# Mutating a minibinder against muconolactone delta-isomerase

The target is muconolactone delta-isomerase from Nitrososphaera, possibly one domain of it: MLFLVIDTVKLEFVGPEVAVAQMKMLQQTFATYQELKEQGKIKFAYAFADSPGGIIVLDVASNDELQQVLFLLPSMPLVQRTVRPLTEIKSVEGIVSELQTIVSSMPNPEKKG

The starting design is a 63-residue minibinder: SLRERGRAFAELLRRSPEARRRYDEDRRRLGDRYAVLRIDGTLYVARQLPGDPDAFVVHAFPA

Predicted structure:
């Protein structure tokens, strides 16, 4: 089962000891990503180029496993998270083919330039 | 395991009013999301599981 996980990092600076804990939690999260990737449970992981955060694509066996992986990540209290289930593009392929047939039967004002 | 560490942390809070006070104080400072405690040079980050007041996830970072 595939899930897209989108994390936006949100940090509150309350003092130097909390800041150290936050950095260690993020470092441990990246180390955990490598372990999960080696186990085949993370398909992809990328950081945002323009803001603190990133995405992972998880391949897990159940919703229970999804919850276990995500809740146990050290980053959990440091991020705003969105989780979206994924499906294969071919699952919607019939809809796309139907739309292409409809569009092809319509007049095209820009074709034949 | 993280579950075993979480249970040990819950037991610590039950047995030590000082540990409970430190946890509650740090948690309030951090928007009730987690607490940060230093014990014998080790930095602990603890958070409660939803729906169970005796369930914790605890991460430990040695000095």
């Amino acid at each position: 089962m595939l899930f897209l996980v989108i994390d936006t990092v949100k940090l509150e600076f309350v003092g130097p000891e909390v800041a150290v804990a936050q950095m260690k939690m993020l470092q441990q999260t990246f180390a955990t990503y490598q372990e999960l990737k080696e186990q085949g449970k993370i398909k992809f992981a990328y950081a945002f180029a323009d803001s603190p955060g990133g995405i992972i694509v998880l391949d897990v066996a159940s919703n229970d496993e999804l919850q276990q992986v995500l809740f146990l990540l050290p980053s959990m209290p440091l991020v705003q998270r969105t989780v979206r289930p994924l499906t294969e593009i071919k699952s919607v392929e019939g809809i796309v083919s139907e739309l292409q047939t409809i569009v092809s039967s319509m007049p095209n004002p820009e074709k034949k330039g | 395991s993280l579950r075993e560490r979480g249970r040990a942390f819950a037991e610590l809070l039950r047995r030590s009013p000082e540990a409970r006070r430190r946890y509650d104080e740090d948690r309030r400072r951090l928007g009730d999301r987690y607490a940060v405690l230093r014990i014998d040079g080790t930095l602990y980050v603890a958070r409660q599981l939803p729906g169970d007041p005796d369930a914790f996830v605890v991460h430990a970072f040695p000095a």

The site takes in two largely helical stretches of the target, V14 to Q28 and D64 to V79, which mix greasy side chains with polar and charged ones. Every structure and binding effect described here is a computational prediction, with no measurement behind it.

Each variant is built on the best design so far, called the reference, and compared with it. The first reference is the starting design, which the modelling cannot place on the target with confidence.

## Y34->N

Should Y34->N go into affinity maturation? No; it is predicted to undermine binding. A binder loop trades a large aromatic ring for a small amide. Neither version docks reliably, so there are no contacts to explain the drop.

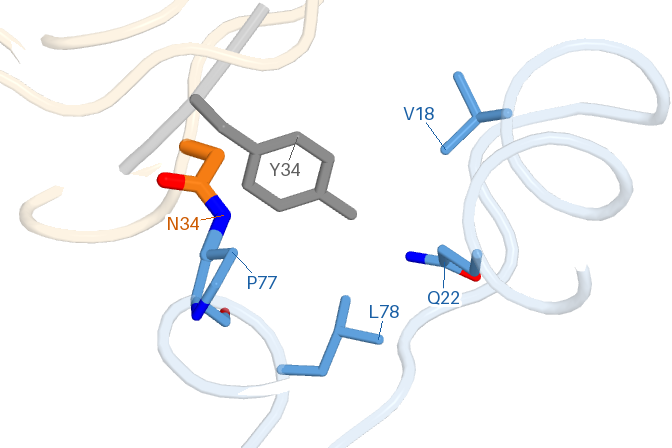
Y34->N near target V18, Q22, P77 and L78, with the old side chain in gray, the new one in orange and target residues in blue. Only one of the repeated predictions is pictured each time, with dashes for its possible hydrogen bonds; only those that persist from model to model count as bonds in the text.

## R29->K + L30->V + Y34->R + L49->Y

Does R29->K + L30->V + Y34->R + L49->Y cost us any predicted binding? Yes, the computed result is worse. Two mutations sit in the binder's second helix and two in loops. Its placement stays uncertain, and no single mutation can be blamed.

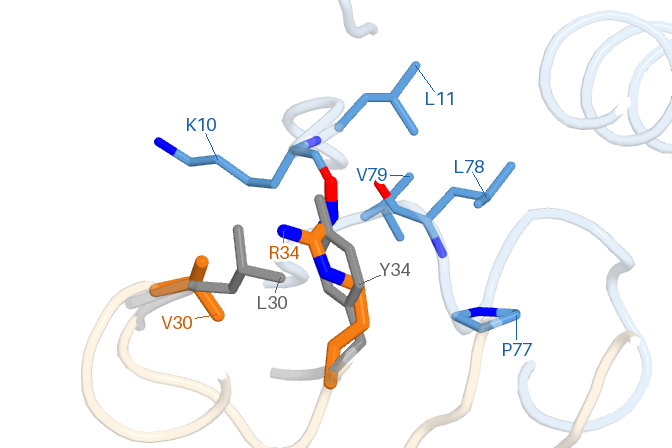
Y34->R and L30->V near target K10, L11, P77, L78 and V79, with the old binder laid onto the new pose.

## V57->P

Does V57->P strengthen or weaken the modelled complex? It weakens it. Proline lacks the backbone NH that strands use to pair, so it may disturb the binder's third strand. Without a trustworthy pose, that remains a guess.

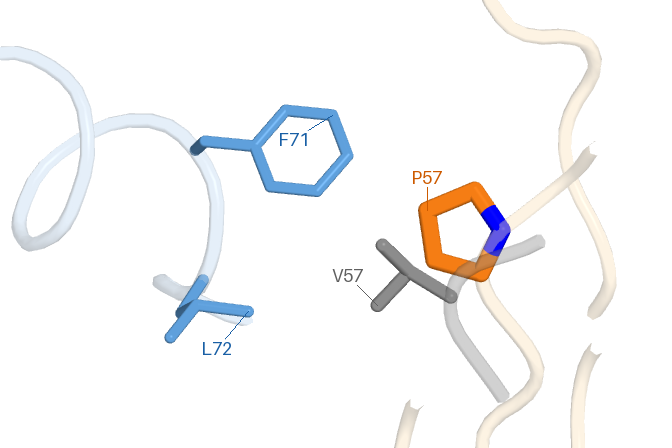
V57->P near target F71 and L72.

## V45->Y

Is V45->Y one to take forward? No; predicted binding suffers. The binder's second strand gains a much bulkier side chain, but the complex is still too uncertain to show why that hurts.

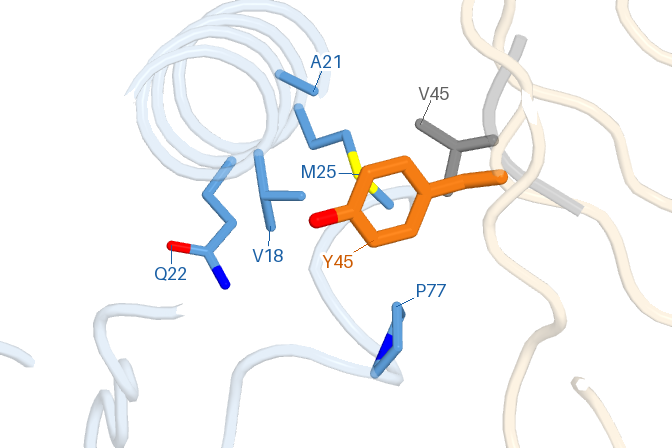
V45->Y near target V18, A21, Q22, M25 and P77.

## R47->Y

Do we pay for R47->Y in predicted binding? No, the computed gain is large, and the binder now docks convincingly. From its second strand, Y47 hydrogen bonds to the backbone of target F71 and L73 and rests against M76 and P77.

Tyrosine seems well suited here: its ring covers a greasy surface while its hydroxyl reaches exposed backbone, probably fixing the binder's position better than a flexible, charged arginine can. This variant becomes the reference.

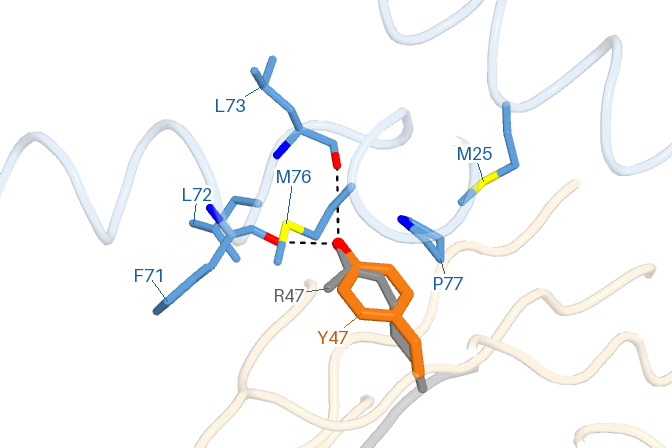
R47->Y among target M25, F71, L72, L73, M76 and P77.

## R29->Y + L30->I + R38->I + L49->F

Does R29->Y + L30->I + R38->I + L49->F tighten or loosen the modelled complex? It loosens it greatly, and the pose becomes unreliable. In the reference, binder R29 grazes target E12 and V14, L30 lies against V14 and V18, R38 forms a salt bridge with E17, and L49 meets F71. Losing that charge pair or reshaping the nonpolar contacts could each be responsible.

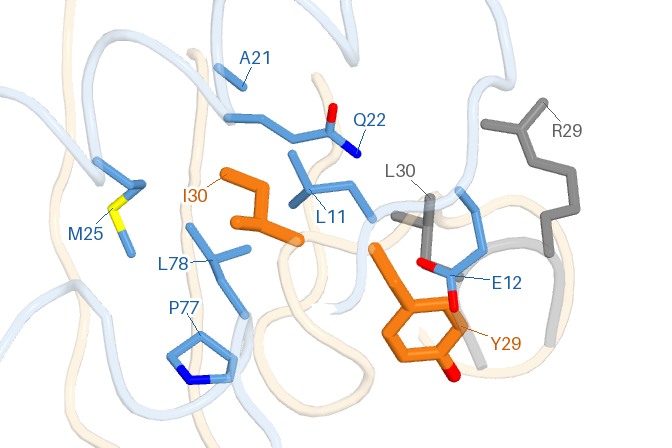
L30->I and R29->Y near target L11, E12, A21, Q22, M25, P77 and L78, with the variant laid onto the reference pose.

## P50->R

Should P50->R join the maturation round? Not on this result; it is expected to weaken binding. The proline, in a binder loop, nestles against target F71 and M76, whereas the arginine finds no lasting partner. In this reference, the swap appears to give up nonpolar contact for nothing.

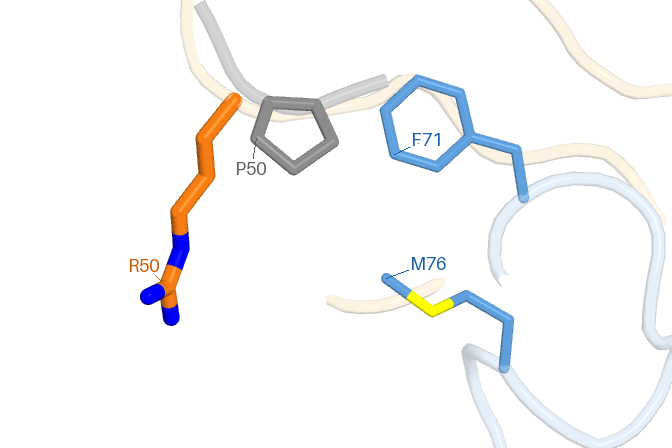
P50->R near target F71 and M76.

## Y47->M

Does Y47->M cost any predicted binding? Yes, some is lost. Methionine still covers target M76 and P77 and touches F71, but it cannot make tyrosine's hydrogen bonds to the backbone of F71 and L73. Binder R33 also loses a hydrogen bond to the backbone of target K10, and binder P50 leaves M76. A greasy side chain seems to do only part of the job at position 47.

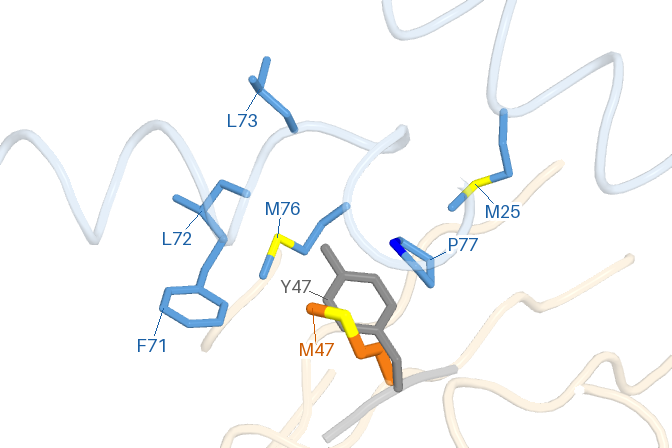
Y47->M among target M25, F71, L72, L73, M76 and P77.

## L43->I

Does L43->I strengthen or weaken the predicted complex? Neither, to speak of. On the binder's second strand, leucine touches target E17, V20 and A21, while isoleucine shifts to A21 and K24.

Elsewhere, binder Y34 picks up target M25 as H59 lets go of it, R33 loses its salt bridge to target E12, and V36 leaves target V18. The rearrangement apparently evens out, and the reference stays.

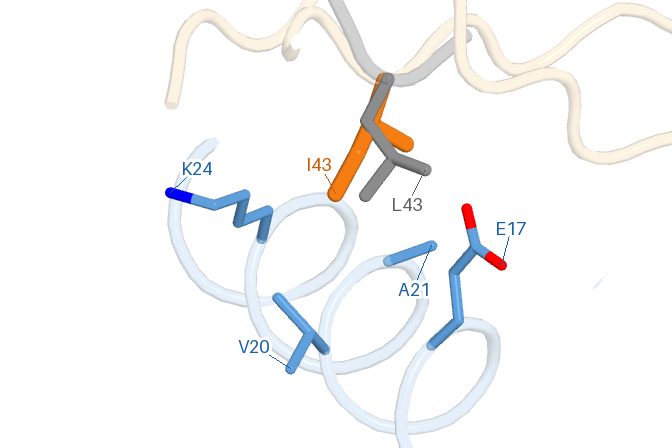
L43->I near target E17, V20, A21 and K24.

## A19->L + L43->D + L49->Y + P50->R

Does A19->L + L43->D + L49->Y + P50->R belong in affinity maturation? Yes; it is predicted to boost binding. Binder Y49 keeps leucine's contact with target F71 and adds Q68. Next door, R50 gives up proline's contact with target M76 but forms a salt bridge with D64 and lies along Q67 and F71. D43 only brushes target A21 and K24, and position 19, in the second helix, has no steady contact either way.

Binder H59 and P62 gain hydrogen bonds to the backbone of target L72 and to K24, respectively, and Y34 gains M25. Binder R33 loses target K10 and E12, and V36 loses V18.

P50->R hurts on its own, so its new neighbors may help it reach target D64, though the credit cannot be divided. All four mutations enter the reference.

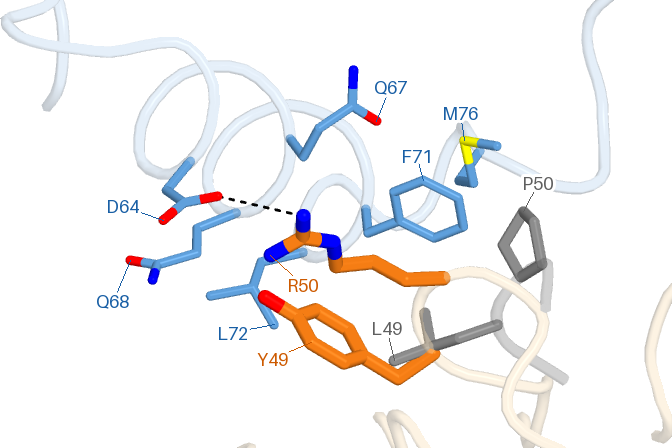
P50->R and L49->Y near target D64, Q67, Q68, F71, L72 and M76.

## R33->A

Is there a predicted price for R33->A? No; computed binding holds. This binder loop arginine leans on target P77, which alanine hardly reaches. The long side chain appears dispensable here, but removing it gains nothing, so R33 stays.

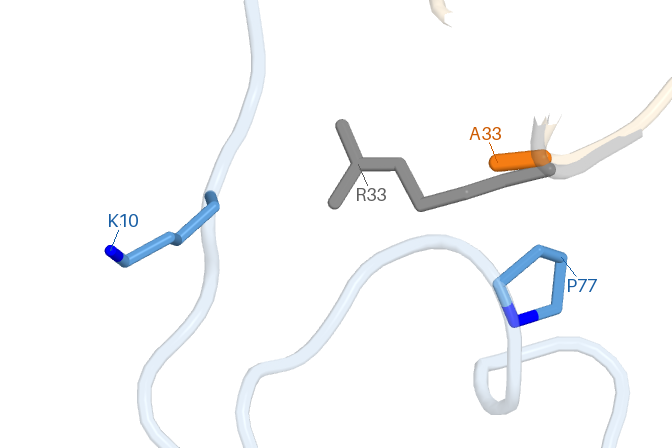
R33->A near target K10 and P77.

## V45->F

Does V45->F make the modelled complex stronger or weaker? Much weaker. Valine touches target M25, and phenylalanine extends to P77 and L78 as well. Binder R33, Y49 and H59 also gain contacts, with target K10, L72 and M25 respectively.

However, binder Y34 loses target M25, H59 loses its hydrogen bond to the backbone of L72, and F61 loses Q28. The ring probably crowds its neighbors out of place, which also fits the poor showing of V45->Y. More contact at one position need not make a better interface.

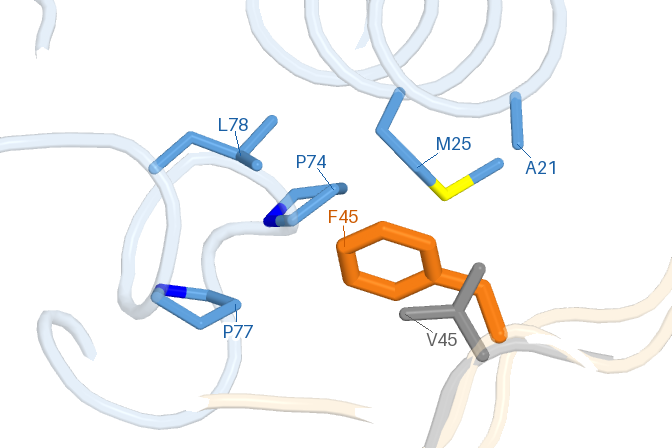
V45->F among target A21, M25, P74, P77 and L78.

## R38->E + D43->F + V45->I + R50->P

Should we mature the binder with R38->E + D43->F + V45->I + R50->P? No; predicted binding falls sharply, and no dependable pose remains. Proline removes binder R50's salt bridge to target D64, and E38 puts a negative charge where arginine grazed target E17. Position 43, near target A21 and K24, grows larger, as does position 45, against M25. Any of these could contribute.

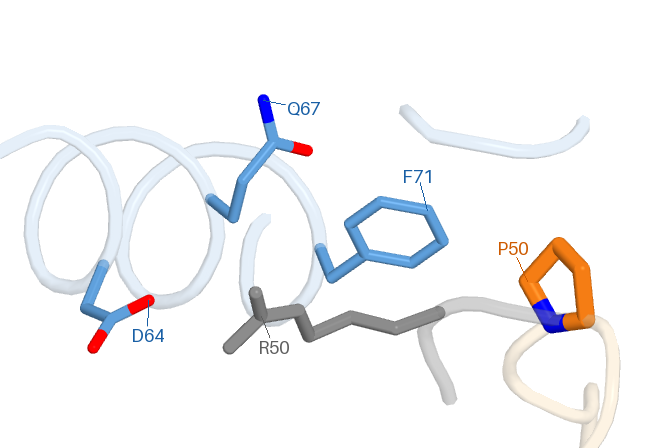
R50->P near target D64, Q67 and F71, with the variant laid onto the reference pose.

## Q48->R

Does Q48->R give up any predicted binding? No, it stays about level. Although this second-strand position lies between binder Y47 and Y49, both glutamine and arginine only skim target F71. The new charge finds no partner, and the reference keeps Q48.

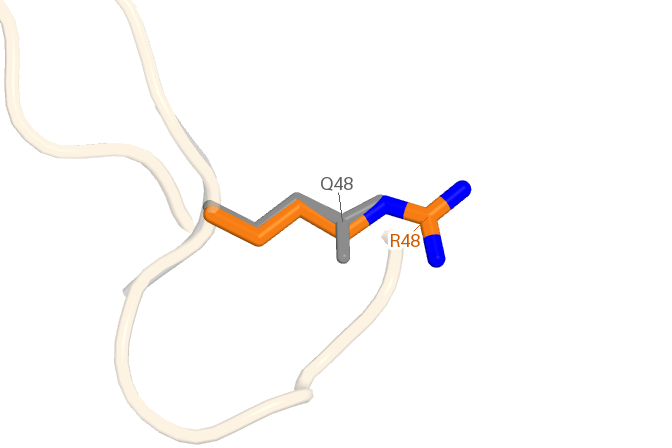
Q48->R, with no target residue close enough to be drawn.

## Y49->Q

Does Y49->Q firm up or weaken the computed complex? It weakens it severely. Glutamine keeps tyrosine's contact with target F71 but loses Q68. Binder R50, though unchanged, loses both its salt bridge to target D64 and its contact with Q67. This suggests that the ring supports the loop in a position where the arginine can work, and would explain why P50->R falters beside L49.

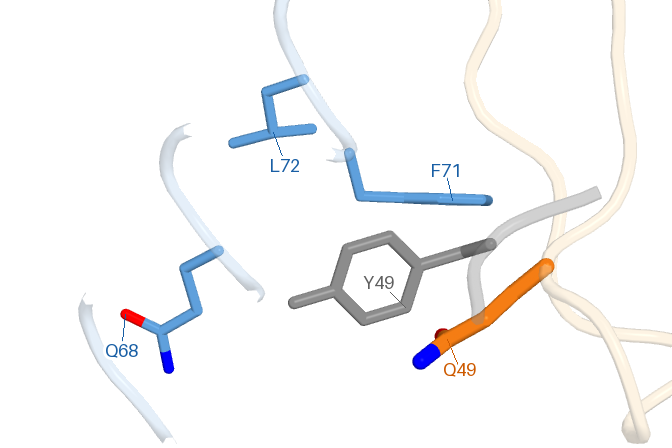
Y49->Q near target Q68, F71 and L72.

## R29->Q + Y34->D + R50->E + V57->L

Is R29->Q + Y34->D + R50->E + V57->L worth carrying into maturation? No; the predicted loss is large, and the docking becomes uncertain. In the reference, binder Y34 hydrogen bonds to target Q22 and sits against M25, P77 and L78, a nonpolar patch ill suited to aspartate. E50 would likely repel target D64. Binder R29 and V57 touch target V14 and L72, respectively, so their replacements may matter too.

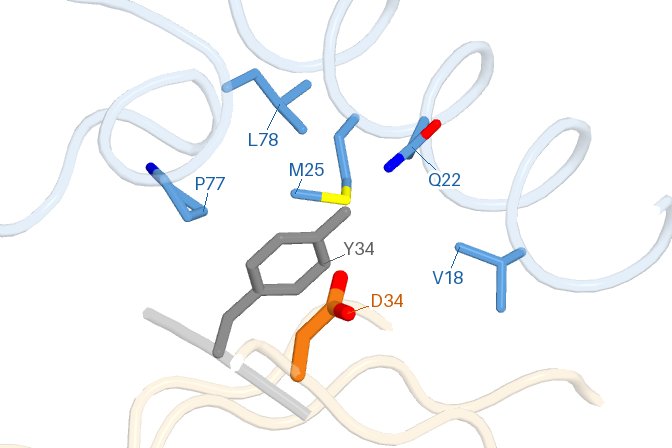
Y34->D near target V18, Q22, M25, P77 and L78.

## L2->K + R33->L + Y34->R + Y47->N

Does L2->K + R33->L + Y34->R + Y47->N cost us predicted binding? Yes, a great deal, along with any credible pose. The binder loses both tyrosines that combine hydrogen bonding with packing around target P77. They are the likeliest explanation, but the changes to L2, against target L72, and R33, against P77, cannot be separated from them.

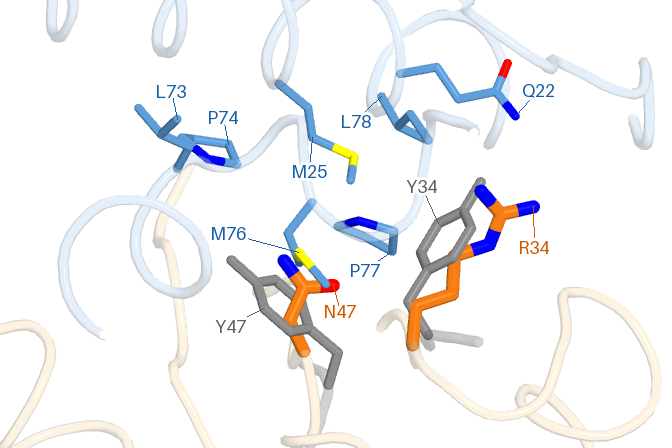
Y34->R and Y47->N near target Q22, M25, L73, P74, M76, P77 and L78, with the variant laid onto the reference pose.

## L2->G

Does L2->G strengthen or weaken the modelled complex? It strengthens it. Leucine, at the start of the binder's first helix, presses against target L72, while glycine scarcely reaches it. The contacts do not explain the gain, though less bulk or a more flexible helix end might let nearby residues settle. The mutation is kept.

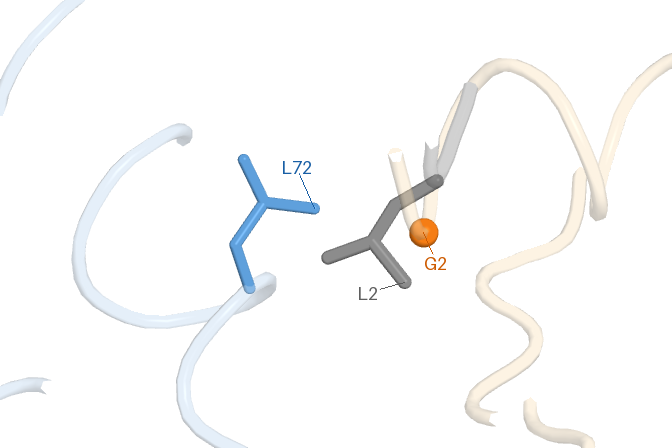
L2->G beside target L72.

## What this target wants from a binder

The best design carries L2->G + A19->L + L43->D + R47->Y + L49->Y + P50->R: SGRERGRAFAELLRRSPELRRRYDEDRRRLGDRYAVLRIDGTDYVAYQYRGDPDAFVVHAFPA

It is predicted to bind far better than the starting design, and its interface is modelled with confidence.

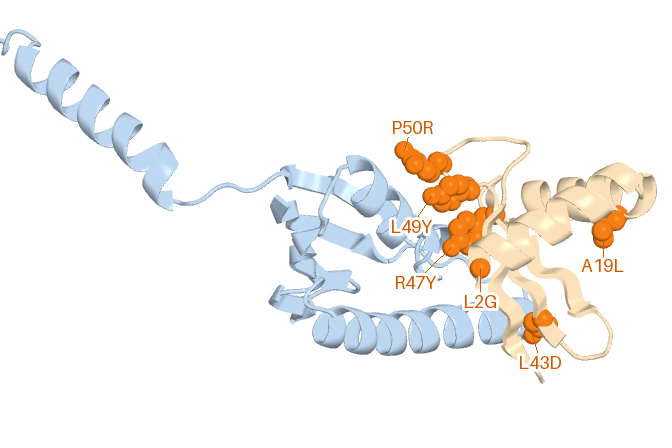
The final complex, with the target in pale blue, the binder in pale orange and side chains that differ from the start as orange spheres.

Above all, the predictions favor tyrosine at binder position 47, bonding to the backbone of target F71 and L73 while covering M76 and P77. They also favor Y49 and R50 as a pair, with the ring against target Q68 and F71 and the positive charge at D64. Binder Y34 spans target Q22, M25, P77 and L78, and every variant replacing it fares worse, though mostly alongside other mutations. Position 45 appears to need a compact nonpolar side chain against target M25, and position 2 does better with glycine than leucine.

Around that core, binder R29, L30 and V36 cover target V14, V18 and A21, while R3, V57 and H59 gather at target L72. Binder D43 now forms a salt bridge with target K24, which F61 and P62 also contact. These roles are less well tested. Binder positions 33 and 48 tolerate the swaps tried, even though R33 bonds to the backbone of target P77 and V79 in the final model.

The predictions argue against aromatic bulk at binder position 45, against losing the tyrosines at 34, 47 and 49, and against arginine at 50 without its supporting neighbor. More tentatively, they disfavor proline at 57 and negative charges facing target D64 or E17.